# Reshaping a minibinder against a Euzebya MoaD/ThiS family protein

A phenylalanine sits just past two prolines in the C-terminal loop of our target, a MoaD/ThiS family protein from Euzebya. It belongs to a largely hydrophobic surface bordered by a helix carrying an arginine and an aspartate.

The target sequence: MDTPVVTVKLFAALRDAAGTGEVSVAAPTTLPTLLQELSERFGQRFADRLRVAAVMVDGMPTDPESERPVPAGAEVALLPPFAGG

The starting binder, 93 residues long: MSLEEKLIELLRKAFKELGLSEKLLEKAIEIIKKQGIKLTDKDIKVNMRIEKASPKLIDLIIAIDAGGYSYRFVIEYDKKGEVDRSANYVVPQ

Backbone model:
């Protein structure tokens, strides 16, 4: 297992906007840094969807503004909102 | 009727209302059972919608409210009706 990255899984509209269901970002990171990098990488439509996405780190719902380190080998999942929207 | 049977009937009703096949329902039930939802009383609510983000996939979004929690699932089915992948988590209601 290569571990110098965080794996990000993209679902639903984020998957469609990025053109892929999975990307890697440099590790270690934090969620604000990771989300900003993805917004810059994939553009405004992705960024708009990202504002309402549910964020999970290693299967745990996590505050997208958390400054806790996300280490190499972690998996971040970005899920659609469960209220329509 | 057991709580599990009630949940399955609610899921079946929701799938039928959305026009989703029994094959897709069976796959969803398998995923939901594997995750393990704590069913503590008969106050079970199922909310479900299709998010059509791609012509290649069906994105089914499920919220099961039970016991003060909301169990959330995203299931992405391919065009053959197989599960491409899924994710889930739980939050307080």
């Amino acid at each position: 297992m290569d571990t110098p990255v965080v794996t990000v899984k993209l679902f639903a509209a984020l998957r469609d906007a990025a053109g892929t269901g999975e990307v890697s970002v440099a590790a270690p990171t934090t969620l604000p840094t990771l989300l900003q990098e993805l917004s810059e990488r994939f553009g405004q439509r992705f960024a708009d969807r990202l504002r309402v996405a549910a964020v999970m780190v290693d299967g745990m719902p996590t505050d997208p503004e958390s400054e806790r380190p996300v280490p190499a080998g972690a998996e971040v999942a970005l899920l659609p909102p469960f209220a329509g929207g | 009727m057991s709580l599990e049977e009630k949940l399955i009937e609610l899921l079946r009703k929701a799938f039928k209302e959305l026009g989703l096949s029994e094959k897709l329902l069976e796959k969803a039930i398998e995923i939901i059972k594997k995750q393990g939802i704590k069913l503590t009383d008969k106050d079970i609510k199922v909310n479900m919608r299709i998010e059509k983000a791609s012509p290649k996939l069906i994105d089914l979004i499920i919220a099961i409210d039970a016991g003060g929690y909301s169990y959330r699932f995203v299931i992405e089915y391919d065009k053959k009706g197989e599960v491409d992948r899924s994710a889930n988590y739980v939050v307080p209601q």

Every structure and binding outcome here is computed, and none is measured.

The binder lays a four-stranded sheet across that phenylalanine, F82, and the target's F11 and L79. Each step changes the reference, meaning the best design so far. Changed residues always belong to the binder, and the partners they touch belong to the target unless noted.

## Step 1: D59E/V74T/S86P

D59 rests against the target's A12, V74 sits among F11, L79, P80 and F82, and S86 grazes F11. The combination is predicted to impair binding and is dropped. No reliable pose emerges, so any explanation is inference: threonine puts a hydroxyl into a greasy pocket, and proline may disrupt strand 4.

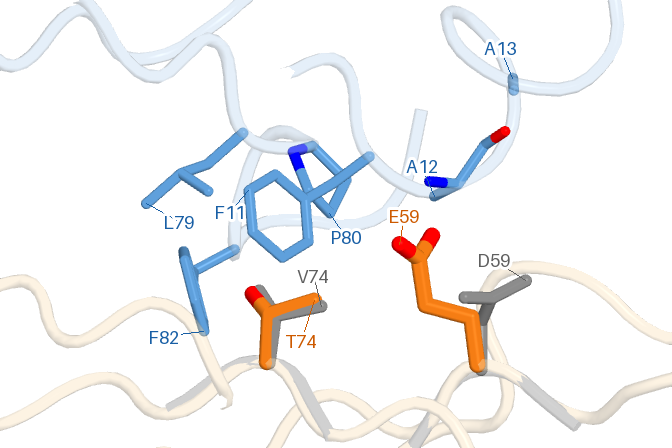
V74T and D59E, laid onto the earlier pose near target F11, A12, L79, P80 and F82, with old side chains gray, new ones orange and target residues blue. The close-ups each come from a single predicted structure, whose polar contacts are dashed; the discussion ignores those that don't recur across predictions.

## Step 2: R49K/S54A

On strand 1, the binder's R49 hydrogen-bonds to the backbone of P81, while S54 brushes D16. By the model, this variant is less likely to bind, and we keep the start. Its placement is uncertain; perhaps lysine cannot reproduce the geometry of the bond to P81.

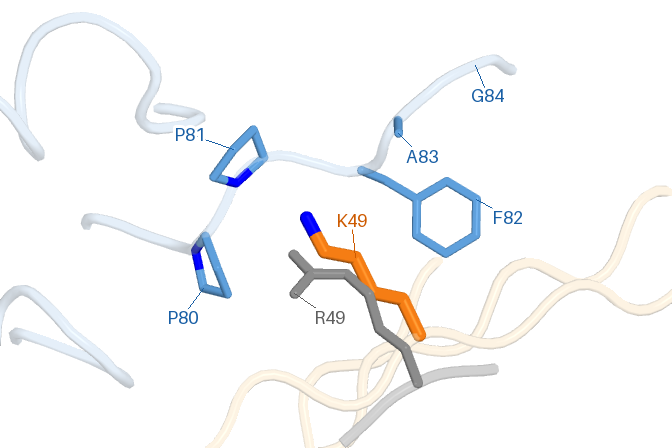
Binder R49K beside the target loop from P80 to G84.

## Step 3: R49E/R85K/A87G

The binder's R49 bonds to P81. On strand 4, R85 bonds to the backbones of L10 and G21 and lies against F11 and G21, close to the like-charged R15; A87 touches F11 and L79. Together the changes are predicted to be damaging and are discarded. The model cannot settle on a complex, possibly because three contact points are disturbed at once.

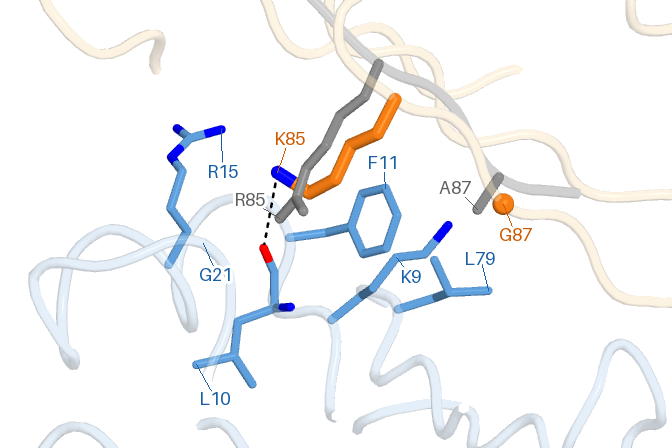
R85K and A87G with target L10, F11, R15, G21 and L79.

## Step 4: I62E/F73N/R85S

I62 and F73 only skim F82, whereas R85 holds L10 and G21. Binding is predicted to suffer, so the reference stands. There is no dependable pose. Serine is probably too short to replace the arginine, and losing two hydrophobic strand residues may also unsettle the binder's fold.

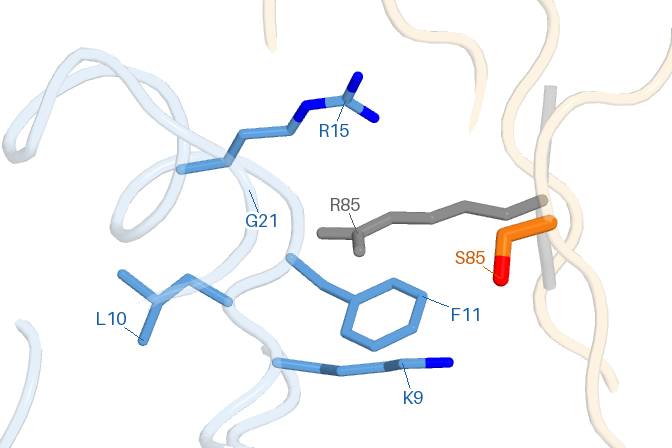
R85S, laid onto the earlier pose, near target L10, F11, R15 and G21.

## Step 5: R49K/R85P

This pair replaces the two binder arginines that bond to target backbone, at P81 and at L10 and G21. It is predicted to impair binding severely and is set aside. No convincing complex forms. Proline has no hydrogen-bond donor and fits strands poorly, which may compound any cost of the lysine.

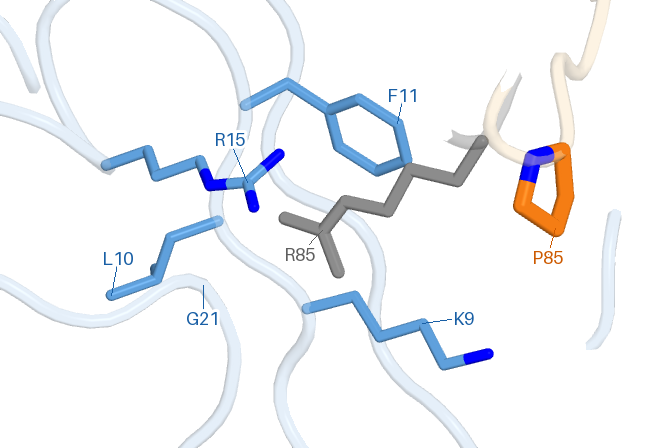
R85P, laid onto the earlier pose, near target L10, F11, R15 and G21.

## Step 6: E51S/I61V/F73I

E51 lightly touches A12, A13 and P80, I61 leans on P80 and F82, and F73 grazes F82. The model finds the variant much less likely to bind, and we leave it. Again the pose is unresolved. All three side chains shrink, so the cover over P80 and F82 may become too thin.

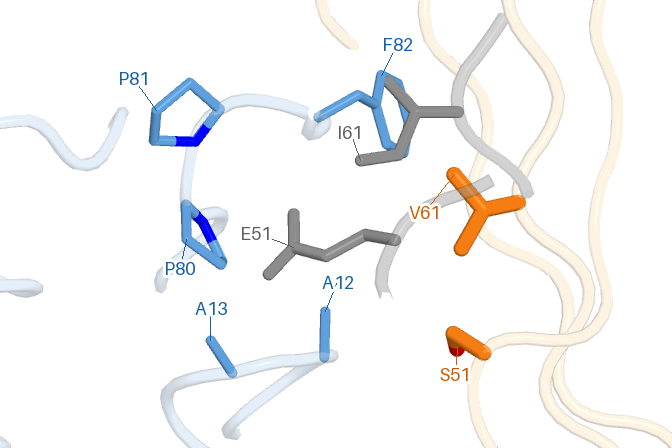
I61V and E51S near target A12, A13, P80 and F82.

## Step 7: A63S/R72L

A63 just reaches F82, and R72 lies against it. These changes are predicted to improve binding greatly and give us a new reference.

L72 keeps the F82 contact, while S63 has no lasting partner. Elsewhere the binder's D59 gains a hydrogen bond to the A12 backbone, S54 meets D16 and Y89 meets G59, although A87 leaves L79. Leucine suits an aromatic neighbour, but these scattered gains suggest the whole sheet settles differently, and neither change can take the credit alone.

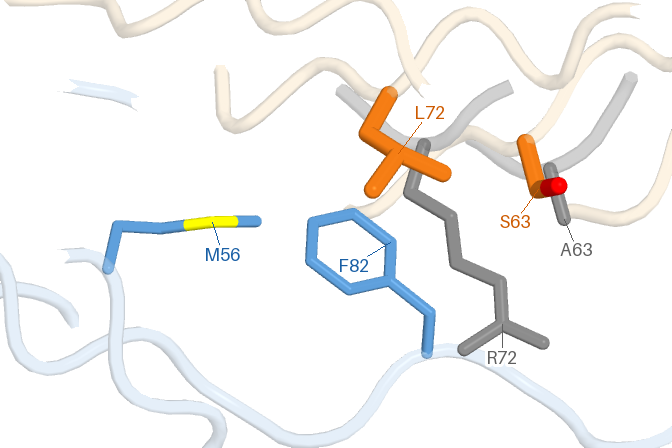
R72L and A63S with target M56 and F82.

## Step 8: Q35R/R49Y/Q93N

Q35 and Q93 make no persistent target contact; the binder's R49 still bonds to P81. The trio is predicted to be highly damaging, and the step 7 design stays.

Y49 rests on A83 without the P81 bond. The binder gains contacts with F82, L79 and A54, but I61 leaves F82, S54 leaves D16 and D59 loses its bond to A12. The sheet seems to shift, trading away more useful contacts than it finds.

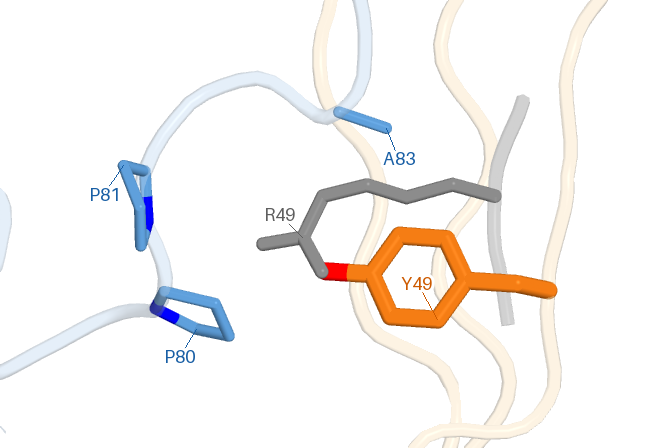
Binder R49Y near target P80, P81 and A83.

## Step 9: R85M/A87Y

R85 bonds to L10 and G21, and both old residues touch F11. The predicted result is a large loss of binding, so neither change is kept. No trustworthy pose is found. Methionine cannot donate those hydrogen bonds, and tyrosine may be too bulky for the space over F11.

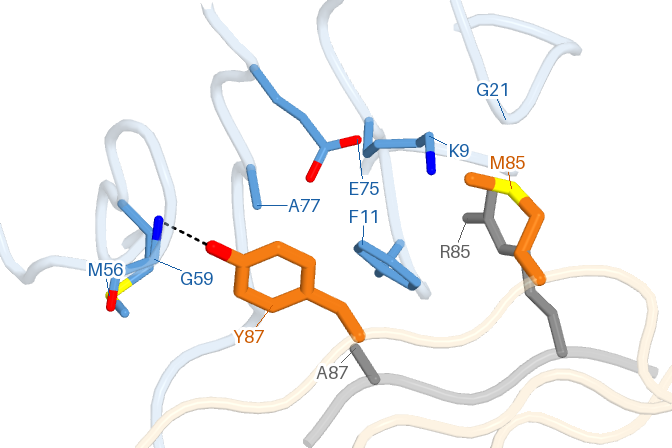
R85M and A87Y near target K9, F11, G21 and M56.

## Step 10: R49Y/L72R/D84N

The binder's R49 bonds to P81, L72 touches F82, and D84 forms a salt bridge with R15. This set is predicted to be advantageous and becomes the reference.

Here Y49 does bond to the P81 backbone. The restored R72 keeps its F82 contact, while N84 only brushes R15. Along strand 1, E51 meets A13, K52 meets D16, and A53 forms a backbone-to-backbone hydrogen bond with D16. In exchange, A53 leaves A13, S54 leaves D16 and E76 loses its bond to A12.

A better seating of strand 1 plausibly outweighs the lost salt bridge. Given step 8, the value of Y49 appears to depend on the changes that accompany it.

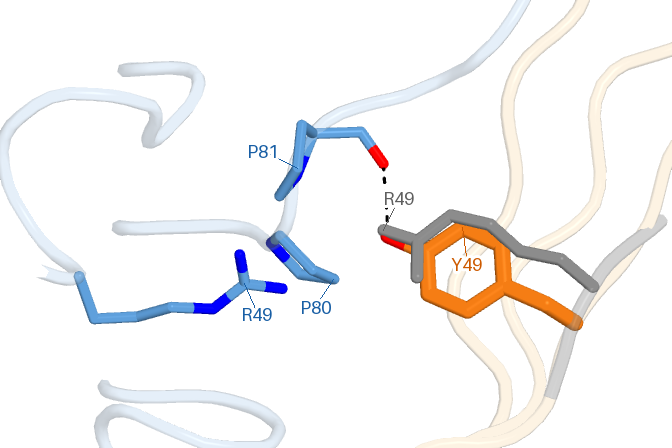
Binder R49Y beside the target's own R49, P80 and P81.

## Step 11: E51D/A53K/R72A

E51 touches A12 and A13, bonds to the A13 backbone and pairs with the target's R49. A53 touches A12 and bonds to D16, and R72 lies on F82. Binding is predicted to fall sharply, and the variant is rejected.

D51 retains both polar interactions but no longer nestles against A13, and A72 still touches F82. K53 loses hold of the target, and D59 loses its A12 bond. New salt bridges, from K52 to D16 and D59 to R15, do not compensate. Position 53 may need to be small for the backbones to meet.

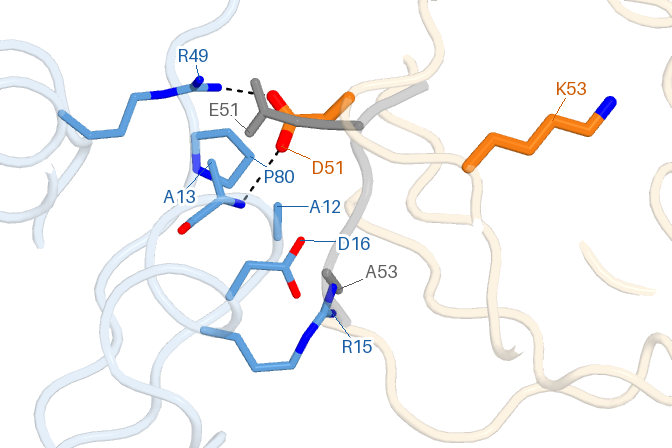
E51D and A53K near target A12, A13, D16 and R49.

## Step 12: N47P/Y49L

N47 grazes A83, and Y49 bonds to P81. By the model, binding becomes far less likely, so we stay with step 10. The complex is poorly defined. Leucine has no side-chain donor for P81, and proline may distort strand 1.

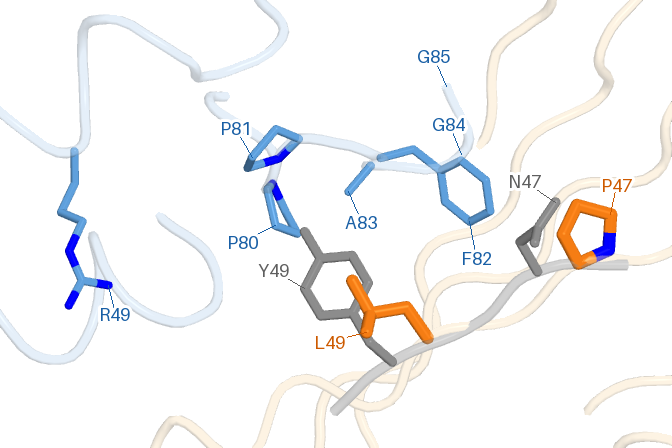
Y49L and N47P along the target's tail, P80 to G85.

## Step 13: I58K/D65N/A87V

I58 has no stable target partner, D65 skims G84, and A87 touches F11 and, in this reference, L79. The changes are predicted to improve binding, and all three carry forward.

V87 adds M56 to its F11 and L79 contacts, while the binder's L57 leaves R15. Neither K58 nor N65 holds the target. Valine favors strands and fills a little more hydrophobic space, making it the likeliest contributor, though it is not tested alone.

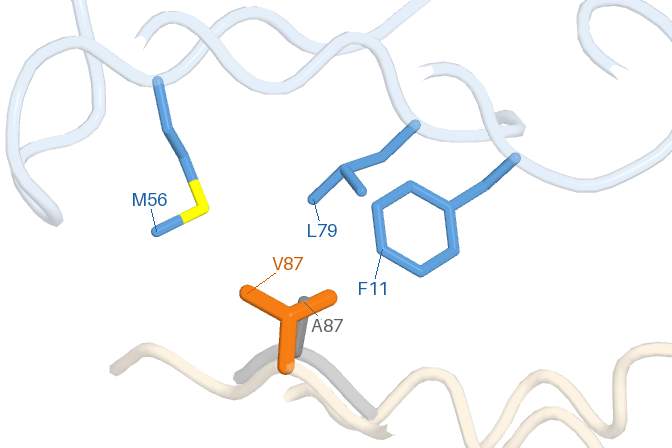
A87V with target F11, M56 and L79.

## Step 14: S54E/R85K

S54 brushes R15 and D16, while R85 bridges L10 and G21 across F11. This pair is predicted to impair binding heavily and is not adopted.

K85 keeps L10 and F11 but loses G21, and E54 just touches D16. The binder's E51 also leaves A13, and N47 leaves A83. Arginine's broad guanidinium probably spans two backbone sites better than a single amine can, and glutamate beside D16 may add repulsion.

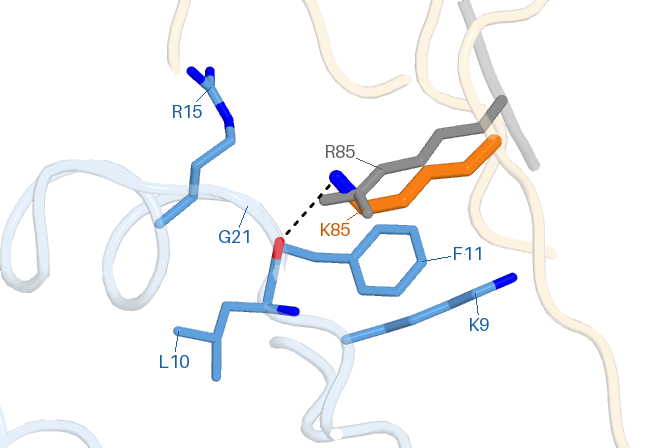
R85K near target L10, F11, R15 and G21.

## Step 15: K34N/K52G/R85N

K34, on a helix, has no regular target contact. K52 rests on D16, and R85 bonds to L10 and G21. A large penalty to binding is predicted, leaving the reference unchanged.

N85 touches F11 but makes neither hydrogen bond, and G52 hardly reaches D16. The binder's A53 loses its D16 bond and N47 leaves A83, although D59 pairs with R15. A short side chain at 85 and a flexible glycine at 52 probably loosen two separate anchors.

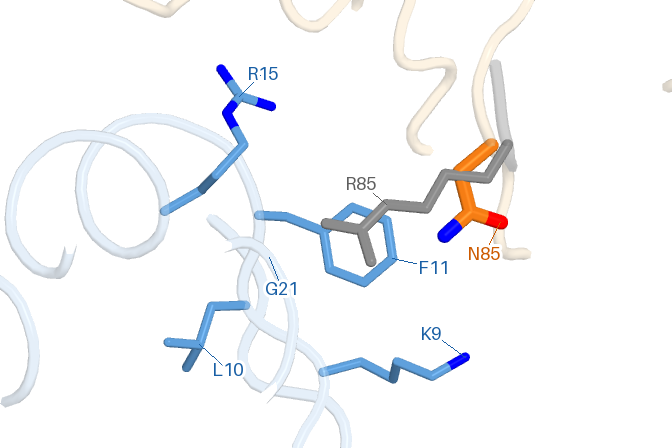
R85N near target L10, F11, R15 and G21.

## Step 16: K52N/R72A/F73M

K52 lies on D16 and R72 on F82, which F73 grazes. The variant is predicted to bind less well and is passed over.

N52 makes only glancing contact with A12, A13 and D16, while A72 and M73 keep their predecessors' F82 contacts. Farther off, E51 leaves A13 and V87 leaves M56 and L79. The sheet may sit less snugly, but the contacts do not reveal which change is responsible.

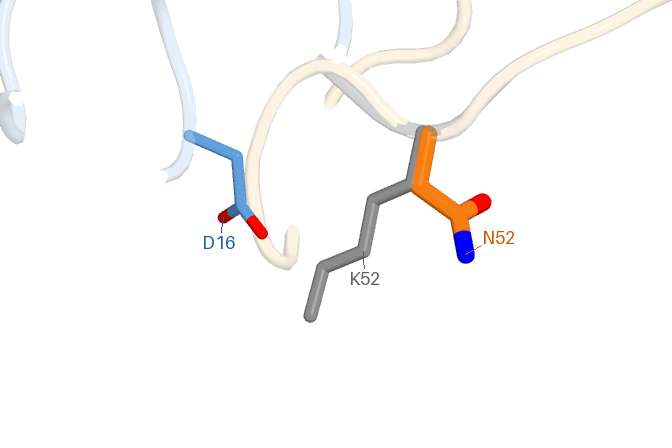
K52N beside target D16.

## Step 17: Y49D/A53S/V87P

Y49 bonds to P81, A53 touches A12 and bonds to D16, and V87 covers F11, M56 and L79. The changes are predicted to be very damaging and are abandoned. No credible pose remains. Aspartate cannot ordinarily donate to a backbone carbonyl, and proline likely deforms strand 4.

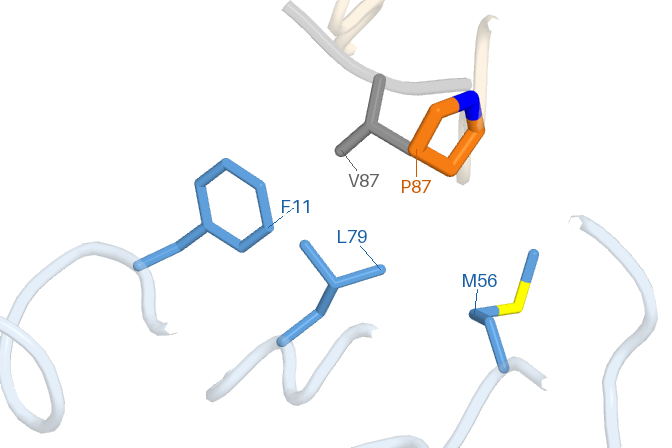
V87P near target F11, M56 and L79.

## Step 18: I61L/E76L/V87S

I61 leans on P80 and F82, E76 forms a salt bridge with R15, and V87 covers F11, M56 and L79. The model makes this variant far less likely to bind, so it too is dropped. It cannot be placed with confidence. The changes remove a charge partner for R15 and put a hydroxyl on a hydrophobic patch, either of which could be costly.

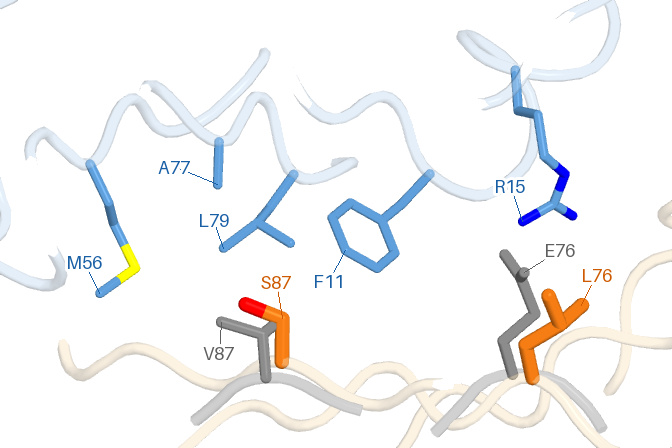
V87S and E76L with target F11, R15, M56 and L79.

## The design with R49Y/I58K/A63S/D65N/D84N/A87V

The step 13 design is the best overall. It is predicted to bind far better than the start, with a confidently modelled interface.

Its sequence: MSLEEKLIELLRKAFKELGLSEKLLEKAIEIIKKQGIKLTDKDIKVNMYIEKASPKLKDLIISINAGGYSYRFVIEYDKKGEVNRSVNYVVPQ

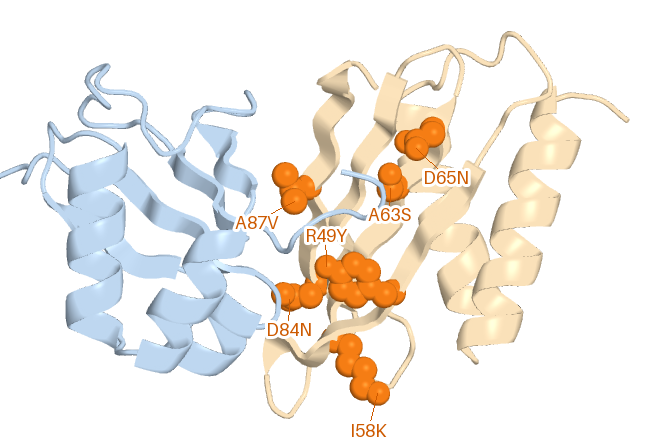
The whole final complex, target pale blue and binder pale orange, with side chains that differ from the start as orange spheres.

## What this target wants from a binder

The predictions favor a sheet with a hydrophobic centre, although every step bundles changes and individual preferences remain inferences. The binder's I61, V74, V87, Y89 and V91 together cover the target's F11, M56, P61, L79, P80 and F82. Valine is favored at 87, where variants carrying glycine, serine, proline or tyrosine all fare worse. At 72, both leucine and arginine lie against F82 in improved designs.

Around that centre, the model favors hydrogen bonds to the target's backbone. Arginine at 85 reaches both L10 and G21 despite nearby R15, and no variant replacing it comes out ahead. Position 49 suits a long donor that reaches P81, either arginine or, in the right setting, tyrosine. A small A53, flanked by E51 and K52 on the same strand, fits against A12, A13 and D16, while D59 bonds to A12. Glutamates at 51 and 76 pair with the target's R49 and R15; the salt bridge from 84 appears dispensable.

The predictions argue against prolines in the contacting strands, polar side chains in the hydrophobic centre, and new salt bridges gained at the expense of backbone hydrogen bonds.